Target, a bacterial DUF4160 domain-containing protein: MPKLYEYFGLIVLFYSNEHEPIHVHGKYQGAESKAEIIIDNGEIADIHYFSLRGKRPMDSKKLKDFKIIVEYFAEEIVQSWIDYFVLHKPVATTKNTQKIRQV

Starting nanobody, numbered sequentially along the chain: EVQLVESGGGLVQPGGSLRLSCAASGFNFSSYAMSWVRQAPGKGLEWVATILGFSGVSDYVDSVKGRFTISRDNAKKSLYLQMNSLRAEDTAVYYCAKINQPRGEIDSRGQGTLVTVSS

Folding the sequences together gives this model.
């Protein structure tokens, strides 16, 4: 399972199933959430977030962090999905050590 | 062509409120994080707040938390800043900024709207 991002203990990764809509999982201390990236006419149209049956949901702070990472890197996540599942290329992990806010 | 037009600035007494607006055009507004940044007289640019396009998740510089609220209306392609409990140190030109993801750099900004907080 390729790990894409680490952000203050939050791990963002792909699971192995290439037949699903483009999606990514966030894991933090046993809690888990899923994000699905909706593509329309070659562009990202929306991002939907889900808790998972049988998994502890993220608290509001970590869910906020997950949404920030996914939305901030959404275009890179889509390209990484294609690289890994369609083109069979390796993907690298990005570790963020600073809070994502910029001027 | 990207255009960002700020409005709603003015003169207000300490403790007062203002609501800034920004009209956006020329890009897919809903897909971009948007920020308010400000520049006080003789100072550098300071980040104030950011709001994400899809989730609406927001964050603020510590000095404005609890007083300022960033919001957006994607259907109207508009960004807002509700400023309450204004202080003299909030005096600045306020700019609406389109954020270049993923690095969070300002891609475009408007001409700004002046907010003066004075007795």
């Amino acid at each position: 399972m390729p790990k894409l991002y680490e952000y203050f203990g939050l791990i963002v990764l792909f699971y192995s199933n290439e037949h699903e809509p483009i999606h990514v999982h966030g894991k933090y201390q046993g809690a888990e959430s899923k994000a699905e990236i909706i593509i329309d006419n070659g562009e990202i149209a929306d991002i939907h977030y889900f808790s998972l049956r049988g998994k502890r949901p993220m608290d509001s702070k970590k869910l906020k962090d997950f949404k920030i990472i996914v939305e901030y890197f959404a275009e890179e996540i889509v390209q990484s999905w294609i690289d890994y599942f369609v083109l069979h290329k390796p993907v690298a992990t990005t570790k963020n050590t600073q809070k994502i806010r910029q001027v | 062509e990207v255009q960002l037009v700020e409005s709603g600035g003015g003169l207000v007494q300490p403790g007062g409120s203002l609501r800034l607006s920004c009209a956006a055009s020329g890009f897919n507004f809903s897909s971009y994080a948007m920020s308010w940044v400000r520049q006080a007289p003789g100072k550098g640019l300071e980040w104030v707040a950011t709001i994400l396009g899809f989730s609406g998740v927001s964050d603020y510089v510590d000095s404005v938390k609890g007083r300022f609220t960033i919001s957006r209306d994607n259907a109207k392609k508009s960004l807002y800043l509700q400023m309450n409990s204004l202080r003299a140190e909030d005096t600045a030109v306020y700019y609406c900024a389109k954020i270049n993801q993923p690095r969070g750099e300002i891609d475009s900004r408007g001409q700004g709207t002046l907010v003066t907080v004075s007795s």

All structures and binding effects here are computed predictions, untested by experiment.

## Design 1

Q: In the binder's CDR3, P102 rests against target Y72 and F73, and I106 grazes target V103. What does P102Y/I106L do to binding?

A: It greatly weakens predicted binding, and no reliable pose emerges. Proline may help shape the loop, but either mutation could be responsible.

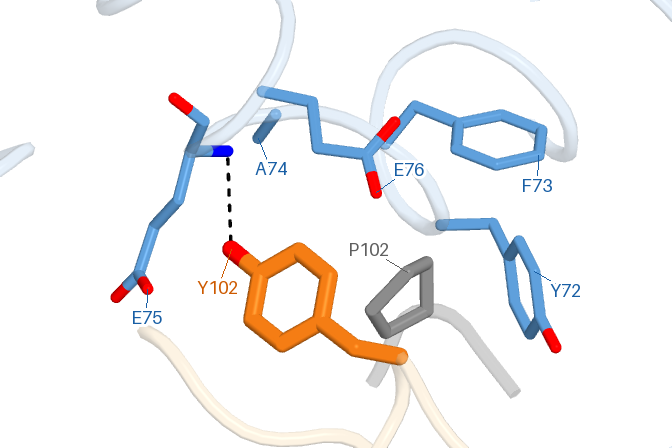
P102Y, with the old side chain gray, the new one orange, and target residues including Y72, F73 and E76 blue. These views use one predicted model apiece and draw its polar contacts as dashes; the discussion ignores those that don't recur across predictions.

## Design 2

Q: Binder G104 in CDR3 only brushes target Y72, Q102 and V103. What consequence does G104Q have?

A: Predicted binding becomes stronger, and this design becomes the baseline. The glutamine packs against target Y72 and I100 and hydrogen-bonds to the backbone of target R101. It probably fills space that glycine leaves empty.

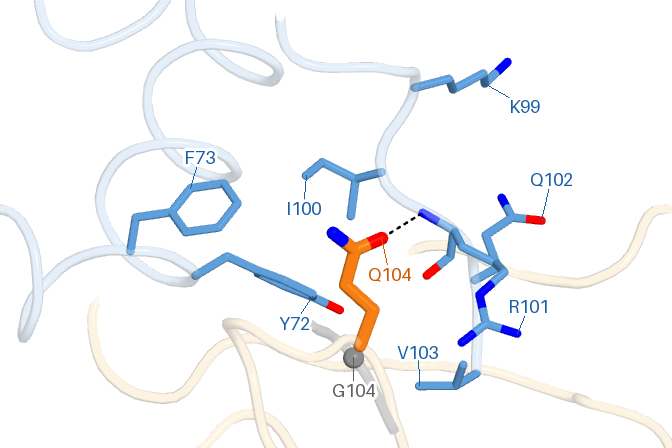
G104Q with target Y72, I100 and R101.

## Design 3

Q: Binder R103 in CDR3 has no lasting target contact. Would binding suffer with R103W?

A: Yes, severely, in the prediction. Tryptophan merely grazes target E76, so contacts explain little. Losing a positive charge near this acidic residue, or exposing a large ring, may be costly.

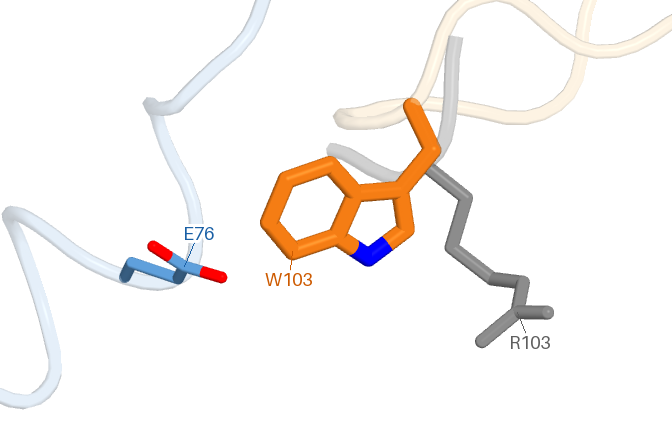
R103W with target E76.

## Design 4

Q: Binder F54 in CDR2 covers the target strand from I44 to I47, and meets target E71 through packing and a backbone hydrogen bond. Is binding stronger or weaker with F54V?

A: Weaker, as modelled. Valine keeps the other contacts but loses target I44 and A45, suggesting that the broad ring is needed to span the strand.

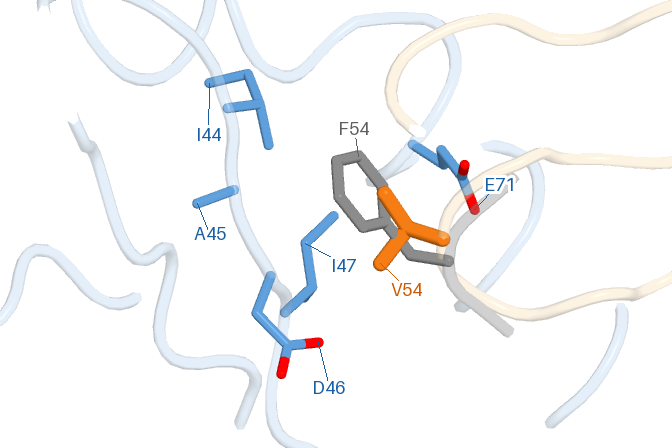
F54V with target I44 to I47 and E71.

## Design 5

Q: In the binder's CDR3, I99 touches target V103 and P102 touches target F73. Would I99W/P102E be worth keeping?

A: No, predicted binding declines sharply. Tryptophan meets target Y72 instead, glutamate finds no stable partner, and binder Q104 loses target I100 and R101. The loop may be rearranging in response to either mutation.

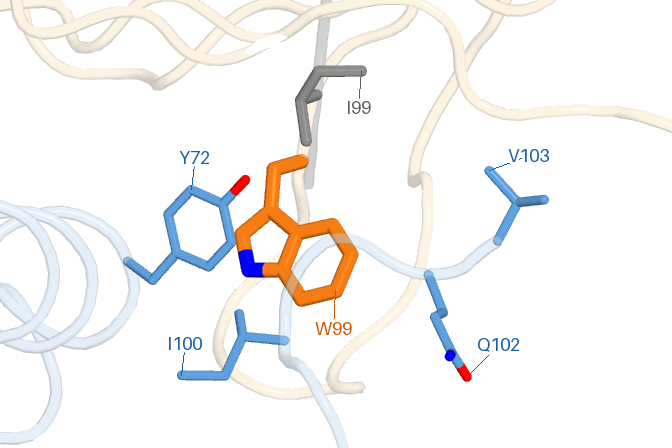
I99W with target Y72, I100, Q102 and V103.

## Design 6

Q: Binder Q101 in CDR3 hydrogen-bonds to the backbone of target E71 and lies against Y72, while binder Q104 contacts target Y72, I100 and R101. What does Q101T/Q104G do?

A: It weakens computed binding greatly. Threonine keeps only target Y72, and glycine just brushes Y72 and V103. Undoing G104Q probably accounts for some of the loss, and threonine's shorter reach may add to it.

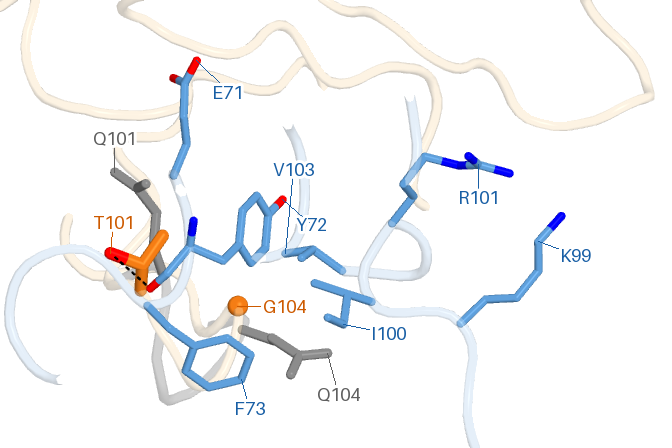
Q101T/Q104G with target E71, Y72, I100 and R101.

## Design 7

Q: Back to binder R103, which has no steady partner on the target. What consequence does R103V have?

A: Predicted binding becomes weaker. Valine has no partner either, so direct contacts give no explanation. With both replacements losing ground, arginine may contribute through its charge or the loop's shape.

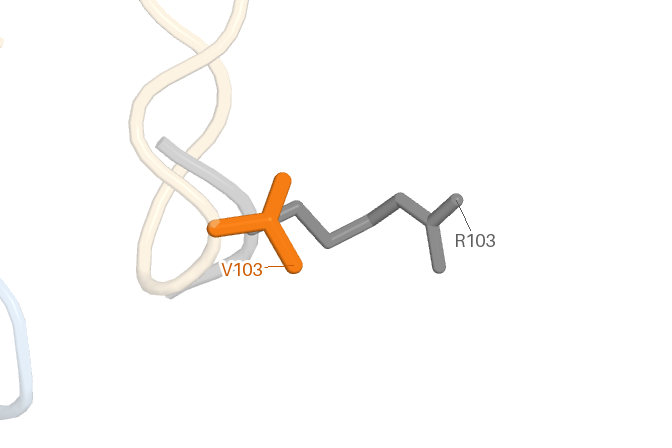
R103V, with no target residue near enough to draw.

## Design 8

Q: Binder S55 in CDR2 touches target Y49 and K67 and hydrogen-bonds to target E71 through both backbone and side chain. Would binding suffer with S55I?

A: Yes, predicted binding suffers badly, with no dependable pose to inspect. Isoleucine has no hydroxyl to offer the glutamate, and its bulk may crowd the site.

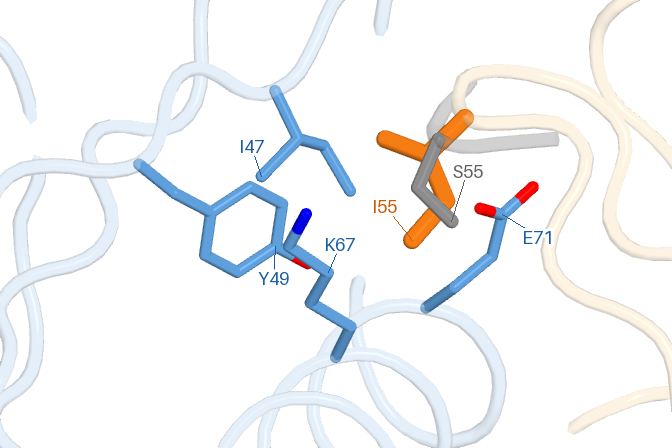
S55I with target I47, Y49, K67 and E71.

## Design 9

Q: Binder S35 in CDR1 hydrogen-bonds to the backbone of target V103, a residue that binder E105 in CDR3 grazes. Stronger or weaker with S35R/E105R?

A: Much weaker in the prediction, which settles on no trustworthy pose. Arginine may not fit in serine's small space, but the charge reversal at binder position 105 could also matter.

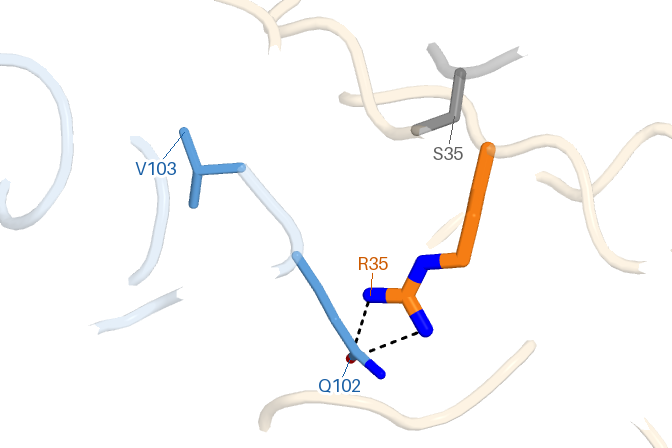
S35R with target Q102 and V103.

## Design 10

Q: Binder V57 in CDR2 leans on target K64 and K67, while binder E105 skims target V103. Would V57D/E105F be worth keeping?

A: No, modelled binding declines. Aspartate forms a salt bridge with target K67 but loses K64, and phenylalanine makes no lasting contact. The bridge may not repay the lost nonpolar packing, though neither mutation is tested alone.

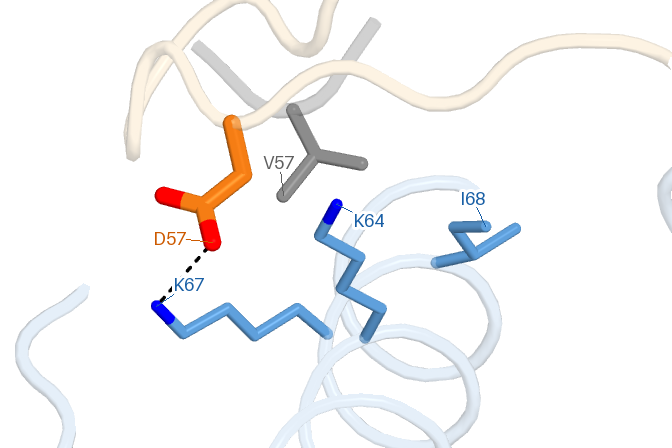
V57D with target K64, K67 and I68.

## Design 11

Q: Binder A33 in CDR1 lightly touches target Y72, and binder S55 hydrogen-bonds to target E71. What does A33V/S55I do?

A: It sharply weakens predicted binding. Valine packs against target Y72, and isoleucine retains target Y49 and K67 but loses the bonds to E71. Since S55I alone is also very costly, that loss is the likely cause.

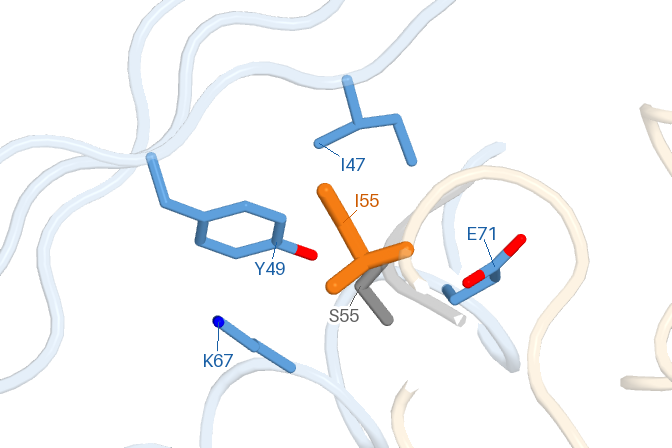
S55I with target I47, Y49, K67 and E71.

## Design 12

Q: Binder L52 in CDR2 sits on the target helix at K67, I68, E71 and Y72, and binder P102 touches target F73. What follows from L52H/P102V?

A: Computed binding becomes far weaker, with no convincing pose. Polar histidine may suit this patch poorly, or the loop may need its proline; the two effects cannot be separated.

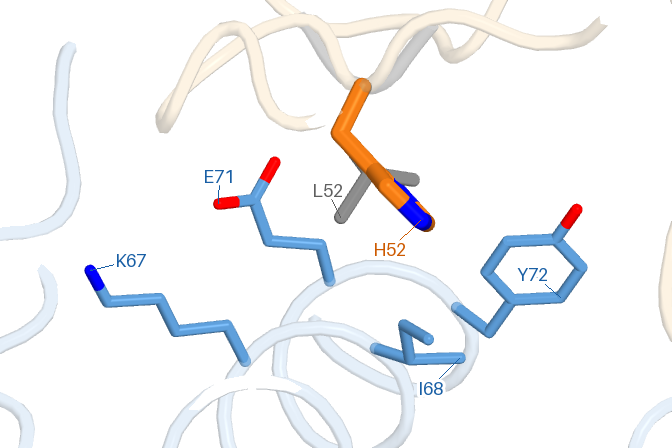
L52H, overlaid on the earlier design's pose, with target K67, I68, E71 and Y72.

## Design 13

Q: Binder Q104 contacts target Y72, I100 and the backbone of R101. Would binding suffer with Q104A?

A: No, it is predicted to hold about steady, and the baseline keeps glutamine. Alanine retains only target Y72, which binder A33 and I99 now also touch. The advantage over glycine may therefore come from Y72 packing or a stiffer backbone, with the hydrogen bond dispensable.

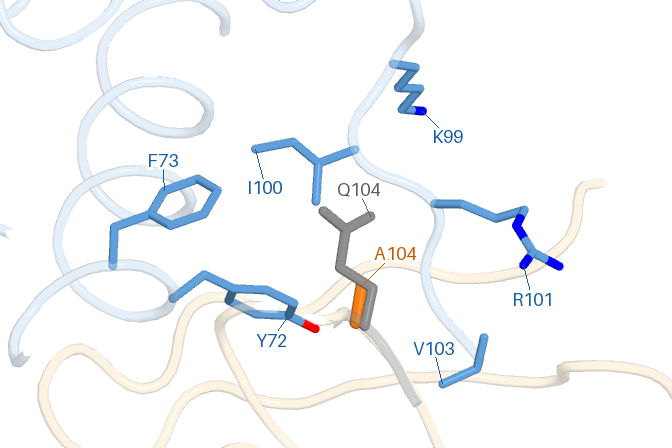
Q104A with target Y72, I100 and R101.

## Design 14

Q: Binder Q101 holds target E71 and Y72, while binder Q104 reaches target Y72, I100 and R101. Stronger or weaker with Q101I/Q104G?

A: Far weaker, as modelled, and the pose is too uncertain to read. The return to glycine probably hurts, and isoleucine, branched near the backbone like threonine, may fit poorly.

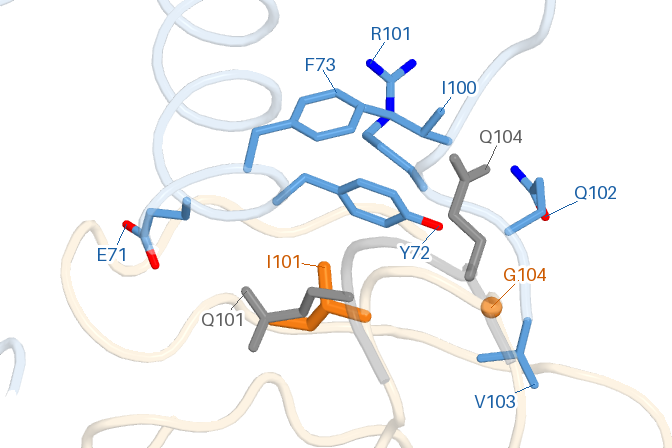
Q101I/Q104G with target E71, Y72, I100 and R101.

## Design 15

Q: Binder S55 and Q101 both hydrogen-bond to target E71. Would S55R/Q101F be worth keeping?

A: No, predicted binding falls steeply, leaving no reliable pose. Losing the serine hydroxyl is a plausible cause, although either large side chain could crowd the target helix.

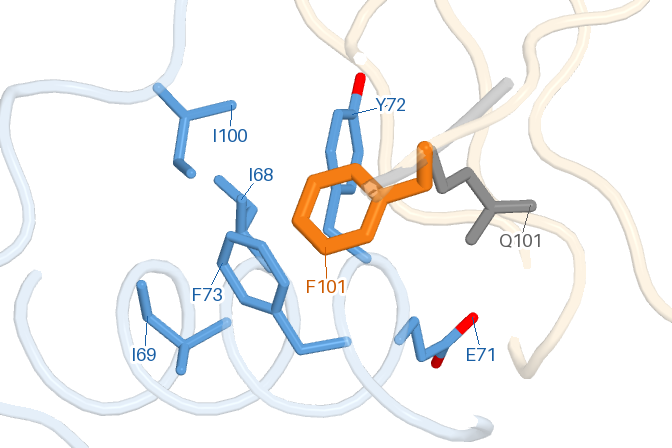
Q101F, overlaid on the earlier design's pose, with target I68, E71, Y72 and F73.

## Design 16

Q: Binder V57 rests on target K64 and K67, and binder Q101 contacts target Y72 and the backbone of E71. What does V57I/Q101M do?

A: It strengthens predicted binding, and both mutations join the baseline. Isoleucine adds target I68, while methionine gives up the hydrogen bond and packs along target E71 and Y72. Binder N28 and G53 gain hydrogen bonds to target E43 and E71, respectively, while binder S55 loses target K67 and binder S58 loses target K64. Better nonpolar coverage of the helix may explain the gain, but neither mutation can be credited alone.

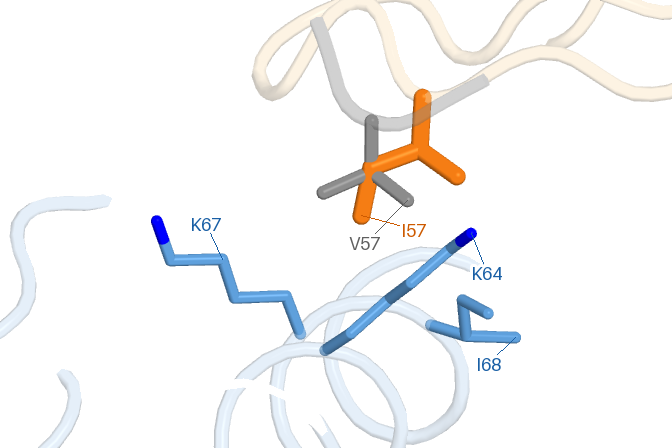
V57I with target K64, K67 and I68.

## Design 17

Q: Binder Y32 in CDR1 hydrogen-bonds to target E75. What consequence does Y32S have?

A: Predicted binding is essentially unchanged, and the baseline keeps tyrosine. Serine has no stable contact, suggesting that this bond adds little, perhaps because water can replace it.

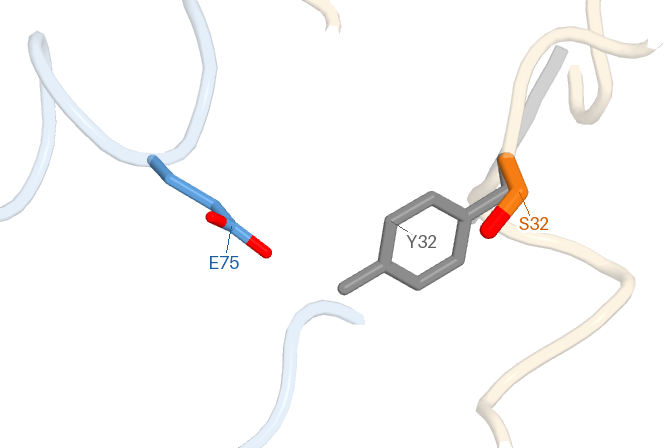
Y32S with target E75.

## What the target wants

The best design carries V57I/Q101M/Q104 in place of the starting residues, that is, V57I/Q101M/G104Q: EVQLVESGGGLVQPGGSLRLSCAASGFNFSSYAMSWVRQAPGKGLEWVATILGFSGISDYVDSVKGRFTISRDNAKKSLYLQMNSLRAEDTAVYYCAKINMPRQEIDSRGQGTLVTVSS

It is predicted to bind far better than the starting nanobody, with moderate confidence in the modelled interface.

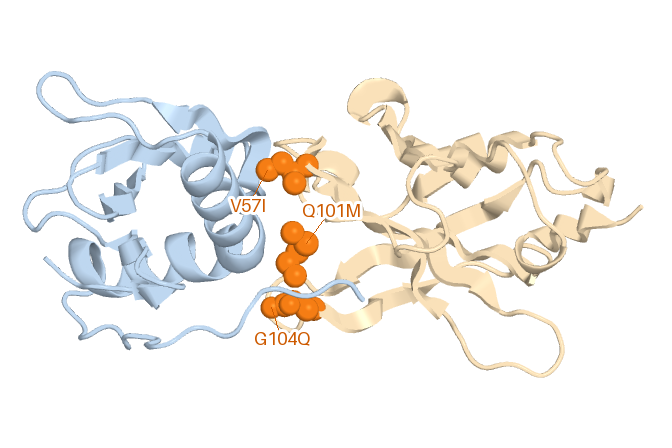
The final complex, with the target pale blue, the binder pale orange and the mutated side chains as orange spheres.

The predictions favor a binder centered on target E71 and Y72. In CDR2, that means a small hydrogen-bond donor at binder position 55 for target E71, a broad aromatic ring at 54 across the neighboring strand, and probably aliphatic side chains at 52 and 57 along the helix.

In CDR3, they favor glutamine or alanine over glycine at binder position 104, against target Y72. A long, flexible side chain appears to suit 101, with methionine doing best when paired with isoleucine at 57. Arginine at 103 is preferred despite lacking a steady contact, and proline at 102 is prudent to keep, although it is only ever replaced alongside another mutation.

The changes to avoid in the binder are shrinking F54, putting bulk at S55 and making R103 hydrophobic. An added salt bridge or hydrogen bond is no guarantee of better predicted binding.